Designing an antibody against a bacterial DUF493 domain-containing protein

The target is a bacterial DUF493 domain-containing protein, whose residues carry no prefix: MQMIFDSENNKPQIIYPCKWSYKIIGTNIQQMITAVEEIVKDLEYDLTPSNISRRGKYFSLNVNVIVPSEIVRNLIFQNLSKHSAINFVI

The starting antibody Fv has heavy (H:) and light (L:) chains, each numbered sequentially: VH: EVQLVQSGAEVKKPGESLKISCKGSGYTTKYSPIGWVRQMPGKGLEWMGDIDQALSKTYYSEKFKVQVTISADKSISTAYLQWSSLKASDTAMYYCARLRDPMGTDYAYWGQGTLVTVSS VL: DIVMTQTPLSLSVTPGQPASISCRSSQSLVDDDGDNLLHWYLQKPGQSPQLLIYEASNRFEGVPDRFSGSGSGTDFTLKISRVEAEDVGVYYCMQGLEDPYTFGQGTKVEIK

The predicted pose of the binder on its target:
């Protein structure tokens, strides 16, 4: 993720395209993978190994996507958040 | 902001039933497990159990498993703690609490507590 | 059940001075991912518990940076770099590794 500071506003600016990471949590790993493929299929992405919750009921995946813009970055977050296979997005 | 609002204080007699509630609200997530914690007067905190509505699973401390029922109603974002027959030893403050997220085990959000007094 | 032992059980601190609370578990609290499932709470007088530190060392949002957690395995420490009047209350450690989750006995912190 690349950032620069806008000297006039003194706040970070993200340079696109960039690699963005989402952490998704759900109860069925295969359905979660399918959901990611549906949502980001036209973009370059990878999935990093999943974790299992202490009670073995929840799985997490790191979803790394090359996003072309803030609009697409936010749209991916929204689509992941509302997908039935995904309980939580960080 | 995540909030947990519990039902009001209760004064009961031994043998009576009781169901207290914990209503959740907030803007951030679908679900996280809701736990119940007892604090007897002047004592520390005791985990009673929790409910995971996404999995339709309830987990109990063995100490409390036959004494209480933990349940929830998804449609109104409310968890419940219930006794079929109260005892004087059930006099305590009862807190509900919500996990920060379902992968962790830290209770990040707490209700205001419901004082239950059981006396003859 | 995992037994959580806190020391001291009571602590009287001059304002502005540091405080340190120890929590020891009867078993390692390290999960399969290498995280320590040890959490610290403060219960101020007349209030609900509030989360301070999760997973041994992570400060929860809104918690002042004078609070820090450290330790691993079975030995954990909560430190307050400069105790303020608003820090009065009972501090609890809690393990979340195995059911039933269990708390330490509590450490009452007072201002002298």
């Amino acid at each position: 993720m690349q950032m620069i500071f806008d000297s006039e506003n003194n706040k970070p600016q993200i340079i696109y395209p960039c690699k963005w990471s989402y952490k998704i949590i759900g109860t069925n790993i295969q359905q979660m993978i399918t959901a990611v493929e549906e949502i980001v299929k036209d973009l370059e992405y990878d999935l990093t190994p999943s974790n299992i919750s202490r009670r073995g009921k929840y799985f997490s995946l790191n979803v790394n996507v090359i996003v072309p813009s803030e609009i697409v970055r936010n749209l991916i977050f929204q689509n992941l958040s509302k997908h039935s296979a995904i309980n939580f997005v960080i | 902001e995540v909030q947990l609002v519990q039902s009001g204080a209760e004064v009961k007699k031994p043998g009576e039933s009781l169901k207290i509630s914990c209503k959740g609200s907030g803007y951030t997530t679908k679900y996280s497990p809701i736990g119940w914690v007892r604090q007897m007067p002047g004592k520390g905190l005791e985990w009673m159990g929790d409910i995971d509505q996404a999995l339709s699973k309830t987990y109990y401390s063995e100490k409390f498993k036959v004494q209480v029922t933990i349940s929830a109603d998804k449609s109104i974002s409310t968890a419940y703690l219930q006794w079929s027959s109260l005892k004087a030893s059930d006099t305590a403050m009862y807190y509900c609490a919500r996990l920060r997220d379902p992968m962790g085990t830290d209770y990040a959000y707490w209700g205001q507590g419901t004082l239950v007094t059981v006396s003859s | 059940d995992i037994v959580m032992t806190q020391t001291p059980l009571s602590l009287s601190v001059t304002p502005g001075q540091p405080a340190s609370i120890s929590c020891r578990s009867s078993q390692s609290l390290v999960d399969d991912d290498g995280d320590n499932l040890l959490h610290w709470y403060l219960q101020k007088p007349g209030q609900s518990p509030q989360l301070l530190i999760y997973e041994a060392s992570n400060r929860f949002e809104g918690v002042p940076d004078r609070f820090s957690g450290s330790g691993s395995g079975t030995d954990f420490t909560l430190k307050i770099s400069r105790v303020e009047a608003e820090d009065v209350g009972v501090y609890y450690c809690m393990q979340g590794l195995e059911d039933p989750y269990t708390f330490g006995q509590g450490t009452k912190v007072e201002i002298k």

All structures and binding effects here come from computation rather than experiment.

H:Asp52, in CDR-H2, rests against the target's Tyr58 and hydrogen bonds to it. What does H:Asp52Met do?

Prediction: Computed binding goes down, and the starting design remains the incumbent, the best so far. The variant cannot be placed reliably on the target, but the likely cost is the hydrogen bond, which methionine is poorly equipped to make.

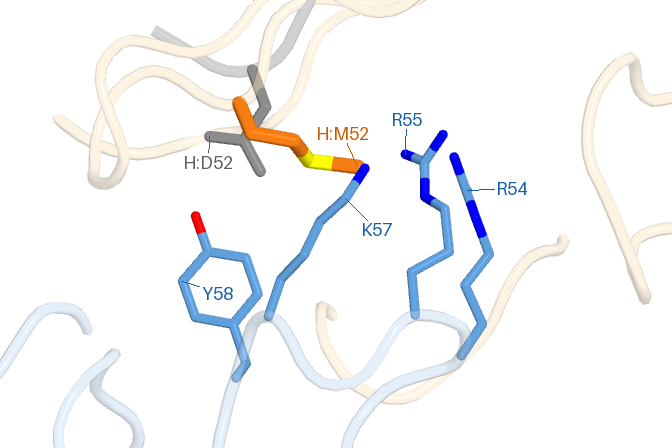
H:Asp52Met, with the old side chain gray, the new one orange, and target residues Arg54, Arg55, Lys57 and Tyr58 blue. In every panel, a dashed line is a polar contact in that particular model; the text counts only contacts that most of the models share.

H:Asp101, in CDR-H3, lies against Phe88. What follows when H:Asp101Asn keeps its shape but removes its charge?

Prediction: Computed binding goes up, and this variant becomes the incumbent. The asparagine touches Ile25 as well as Phe88, while L:Tyr101 gains packing and a hydrogen bond with Arg54. A neutral amide is probably easier to bury beside hydrophobic residues than a carboxylate.

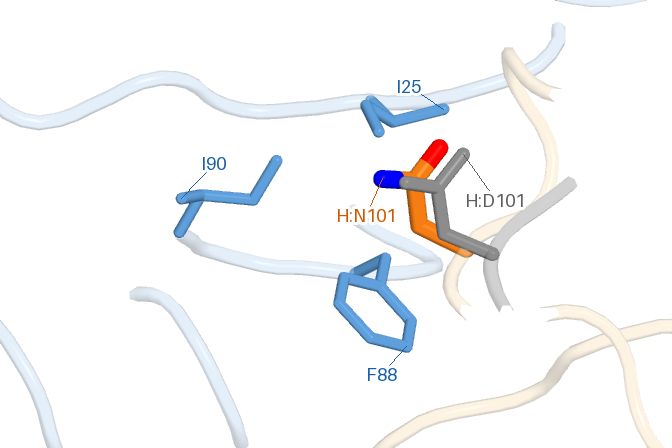
H:Asp101Asn, with the target's Ile25, Phe88 and Ile90.

H:Pro102 sits among Ile25, Tyr58 and Phe88. How does an aromatic ring, from H:Pro102Phe, fare there?

Prediction: The mutation is expected to be severely damaging and is dropped. No dependable bound structure emerges. Proline is compact and restricts the backbone, so phenylalanine may both crowd the site and loosen the loop.

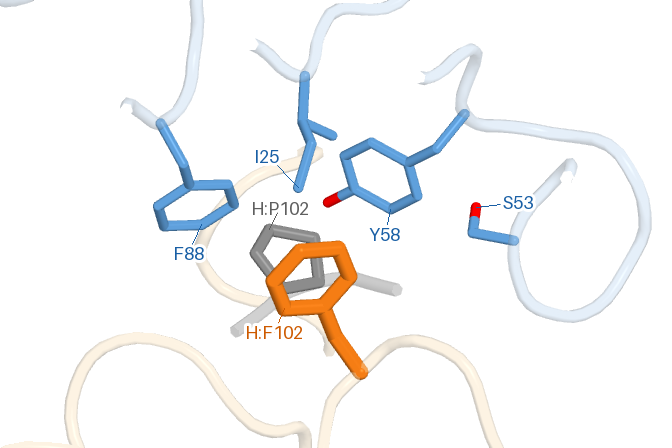
H:Pro102Phe, with the target's Ile25, Ser53, Tyr58 and Phe88.

What about H:Pro102Leu, which offers the same neighbours an aliphatic side chain?

Prediction: Computed binding falls steeply, and the incumbent stands. With the pose uncertain, we can only infer that hydrophobicity does not substitute for proline's shape.

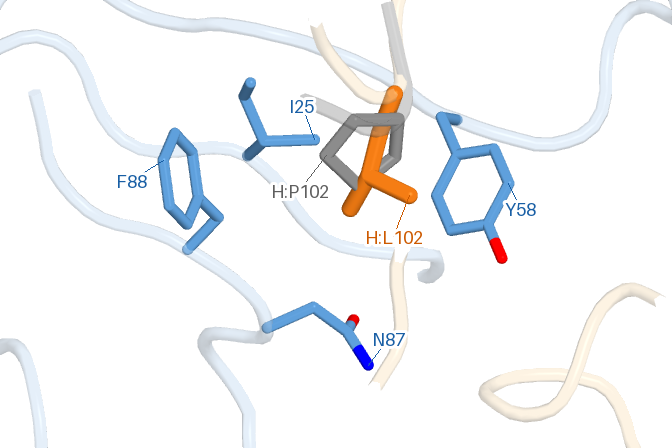
H:Pro102Leu, with the target's Ile25, Tyr58, Asn87 and Phe88.

H:Pro102Tyr presents that patch with a ring bearing a hydroxyl. Which way does this go?

Prediction: Modelled binding goes far down, with no trustworthy placement, so proline stays. All three replacements are larger and free the backbone, so size, loop geometry or both could be responsible.

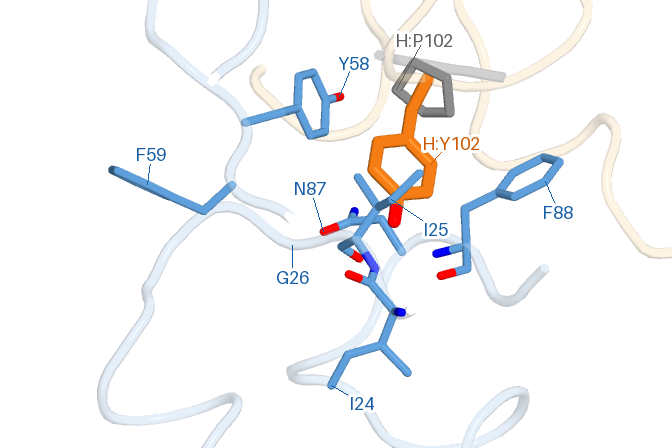
H:Pro102Tyr laid onto the incumbent's pose, with target residues including Ile25, Tyr58, Phe59 and Phe88.

Return to H:Asp52 and its hydrogen bond to Tyr58. What would you expect of H:Asp52Tyr?

Prediction: It is computed to be damaging and is set aside, its contacts unresolved. Since methionine also loses ground, the position seems to prefer a short, polar hydrogen bond acceptor.

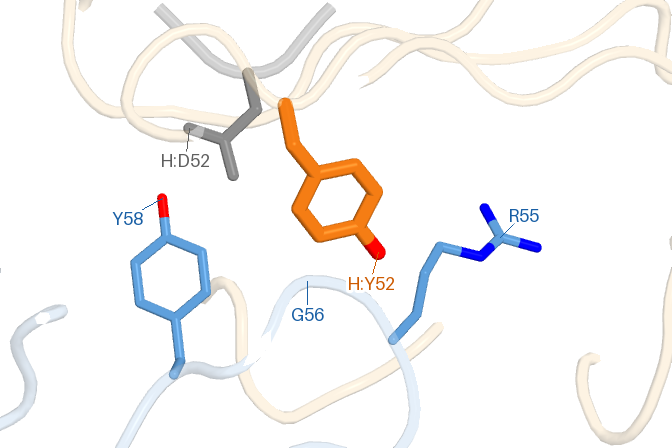
H:Asp52Tyr, with the target's Arg55, Gly56 and Tyr58.

H:Met103 nestles among Ile25, Asn51, Ile52, Ser53, Tyr58, Phe59 and Ser60. How does this pocket respond to H:Met103Tyr?

Prediction: Computed binding declines, and methionine is retained. The model settles on no clear arrangement. A rigid ring plausibly cannot follow contours that a flexible chain can.

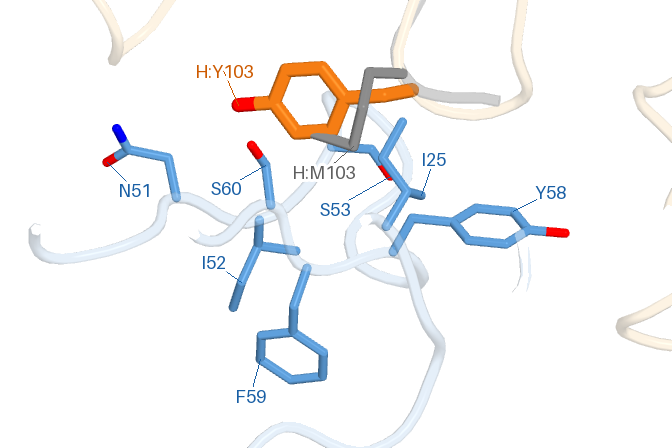
H:Met103Tyr, with target residues including Ile25, Asn51, Ser53 and Tyr58.

In the incumbent, L:Asp99 of CDR-L3 forms salt bridges with Arg54 and Arg55. Aromatic rings can also pair with arginine, so what does L:Asp99Tyr do?

Prediction: The exchange is predicted to be damaging and is not kept. Where the tyrosine sits is uncertain, but losing the complementary charge is a reasonable explanation.

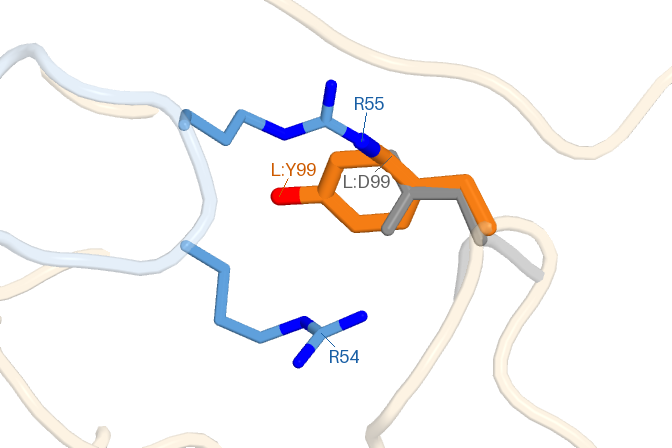
L:Asp99Tyr, with the target's Arg54 and Arg55.

L:Asp33, in CDR-L1, leans on Asn51. What happens with the same exchange here, L:Asp33Tyr?

Prediction: Computed binding rises, giving a new incumbent. The tyrosine keeps the contact with Asn51, adds one with Ile52 and hydrogen bonds to the Ile52 backbone. This aspartate has no salt bridge with the target to lose, and tyrosine's longer reach probably supplies the gain.

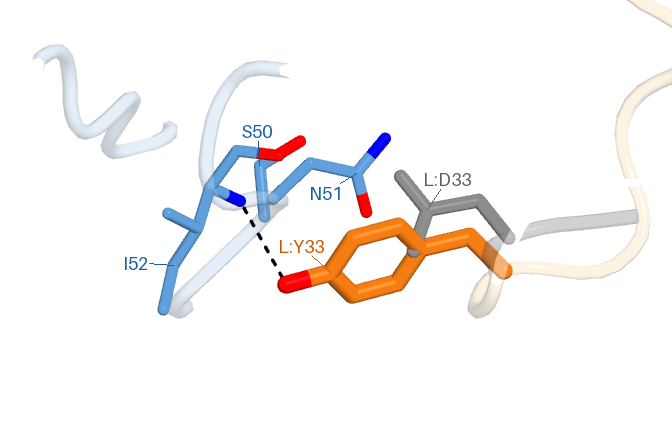
L:Asp33Tyr, with the target's Ser50, Asn51 and Ile52.

With L:Tyr33 in place, L:Asp99 still pairs with Arg54 and Arg55. How does L:Asp99Tyr behave in this background?

Prediction: Computed binding drops sharply, and the aspartate stays. Again no convincing complex appears. The added CDR-L1 contacts apparently cannot make up for the missing charge.

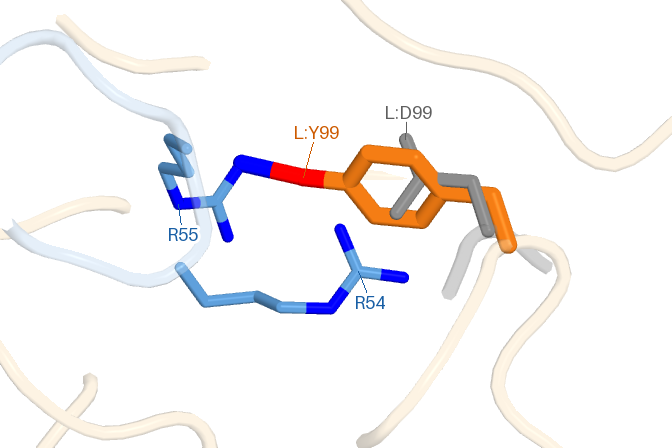
L:Asp99Tyr in the L:Tyr33 background, with the target's Arg54 and Arg55.

L:Asp35 only grazes Asn51. What comes of making it hydrophobic with L:Asp35Leu?

Prediction: The mutation is predicted to be tolerated, with no clear gain, so the incumbent is unchanged. Leucine makes no lasting contact with the target, although H:Lys30 now touches Phe88. The position seems too peripheral for this swap to matter.

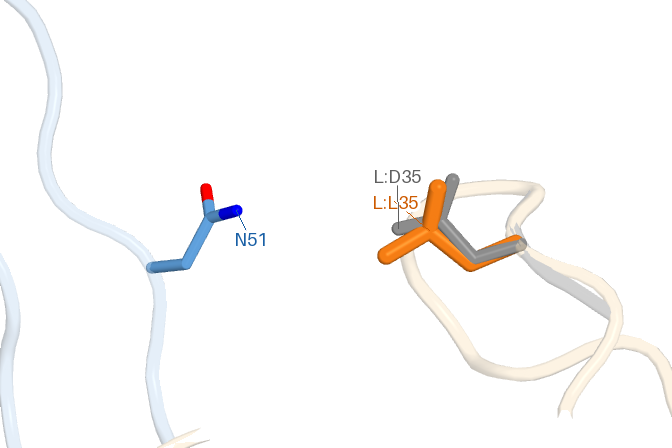
L:Asp35Leu, with the target's Asn51.

Suppose L:Asp99, the partner of Arg54 and Arg55, becomes small, polar and neutral. How does L:Asp99Thr do?

Prediction: Computed binding goes down, and the variant is discarded. Threonine merely brushes Arg55. Nearby, Arg54 loses contact with H:Thr105 and gains packing from L:Leu97, while the L:Tyr101 hydrogen bond shifts from Arg54 to Arg55. Both small and large neutral residues fare worse here, which points to the charge.

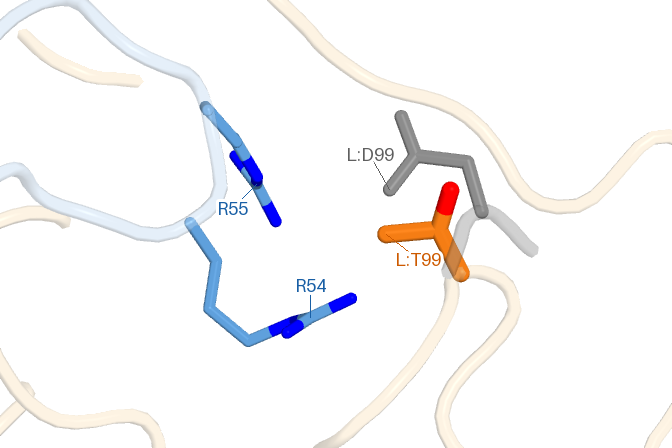
L:Asp99Thr, with the target's Arg54 and Arg55.

H:Met103 occupies the pocket lined in part by Ile25, Ile52 and Tyr58. What about H:Met103Glu, similar in length but charged?

Prediction: It is expected to be highly damaging, and methionine remains. No reliable pose is found, though burying a charge there is probably costly. Taken with tyrosine, this suggests that the pocket wants something both flexible and nonpolar.

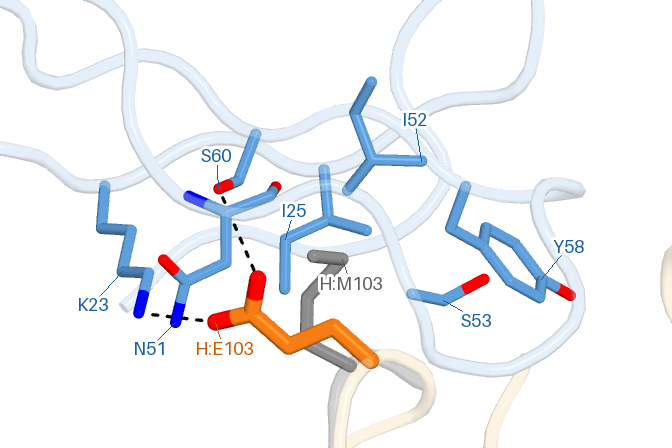
H:Met103Glu, with target residues including Lys23, Ile25, Ile52 and Tyr58.

L:Leu97, in CDR-L3, hydrogen bonds to Arg54 through its own backbone. What does changing its side chain with L:Leu97Tyr do?

Prediction: The mutation is predicted to be advantageous and joins the incumbent. The backbone bond persists, and the tyrosine now lies against Arg54. That arginine gives up its salt bridge to L:Asp99 and its hydrogen bond to L:Tyr101, so the aromatic packing presumably outweighs both.

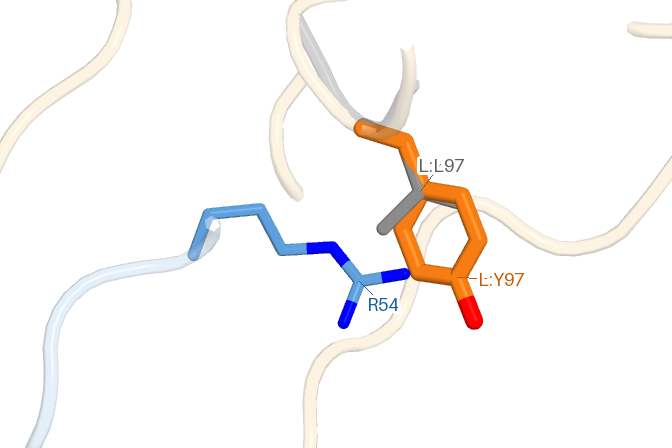
L:Leu97Tyr, with the target's Arg54.

H:Ser32, in CDR-H1, scarcely reaches Phe88. What is the effect of H:Ser32Val?

Prediction: Computed binding goes up, and the mutation is carried forward. Valine sits against Phe88, where its branched, nonpolar side chain likely suits the ring better than a hydroxyl does.

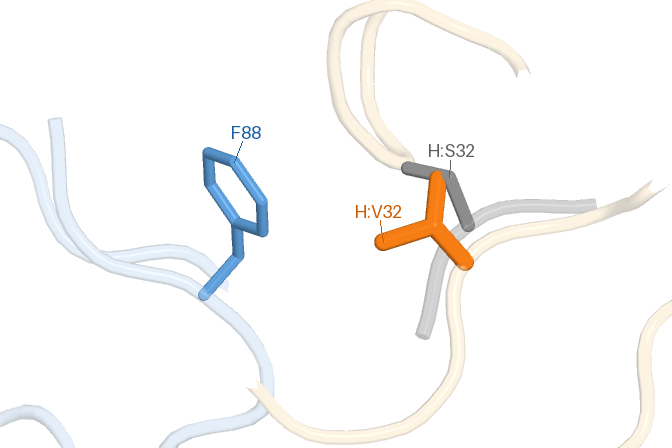
H:Ser32Val, with the target's Phe88.

H:Tyr59, in CDR-H2, lies against Arg55. How does the larger ring of H:Tyr59Trp compare?

Prediction: Computed binding holds about level, and the incumbent keeps its tyrosine. Tryptophan meets the same arginine, and H:Asp50 gains some packing against it too. Either ring appears to do the job.

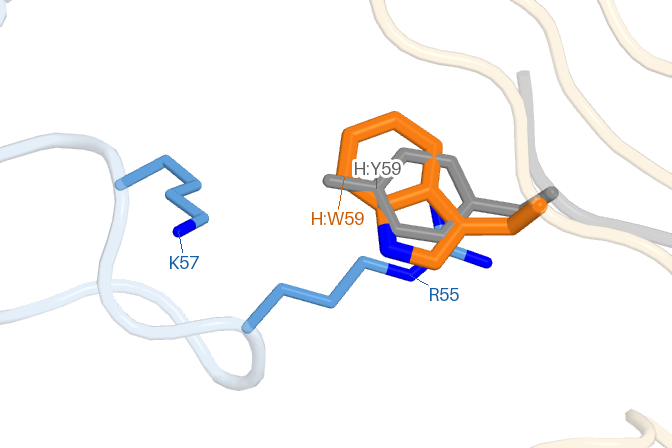
H:Tyr59Trp, with the target's Arg55 and Lys57.

The best variant overall is H:Ser32Val + H:Asp101Asn + L:Asp33Tyr + L:Leu97Tyr. Its computed binding is far above that of the start, and its interface is modelled with moderate confidence.

Its sequence is: VH: EVQLVQSGAEVKKPGESLKISCKGSGYTTKYVPIGWVRQMPGKGLEWMGDIDQALSKTYYSEKFKVQVTISADKSISTAYLQWSSLKASDTAMYYCARLRNPMGTDYAYWGQGTLVTVSS VL: DIVMTQTPLSLSVTPGQPASISCRSSQSLVDDYGDNLLHWYLQKPGQSPQLLIYEASNRFEGVPDRFSGSGSGTDFTLKISRVEAEDVGVYYCMQGYEDPYTFGQGTKVEIK

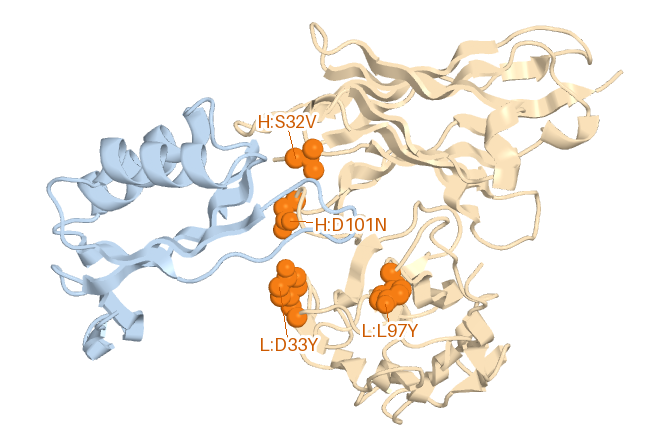
The whole final complex, with the target pale blue, the antibody pale orange and the side chains that differ from the start as orange spheres.

So what does this target want from a binder? Around Ile25, Tyr58 and Phe88, the predictions favor closely fitting, uncharged side chains: a neutral amide at H:101, proline at H:102, flexible methionine at H:103 and a small hydrophobic residue at H:32. They also favor a short acceptor, H:Asp52, for the hydrogen bond to Tyr58.

Along the target loop from Asn51 to Arg55, they favor tyrosines at L:33 and L:97, against Ile52 and Arg54 respectively, and a negative charge at L:99 facing Arg55. The model also retains the salt bridge from H:Asp50 to Arg55 and hydrogen bonds from H:Lys30 to the backbone of His83 and Ile86, though no variant tests them. L:35 and H:59 appear to allow some latitude. The changes predicted to weaken binding, and so the ones to avoid, are added bulk at H:52 or H:102, a ring or a negative charge at H:103, and loss of the acid at L:99.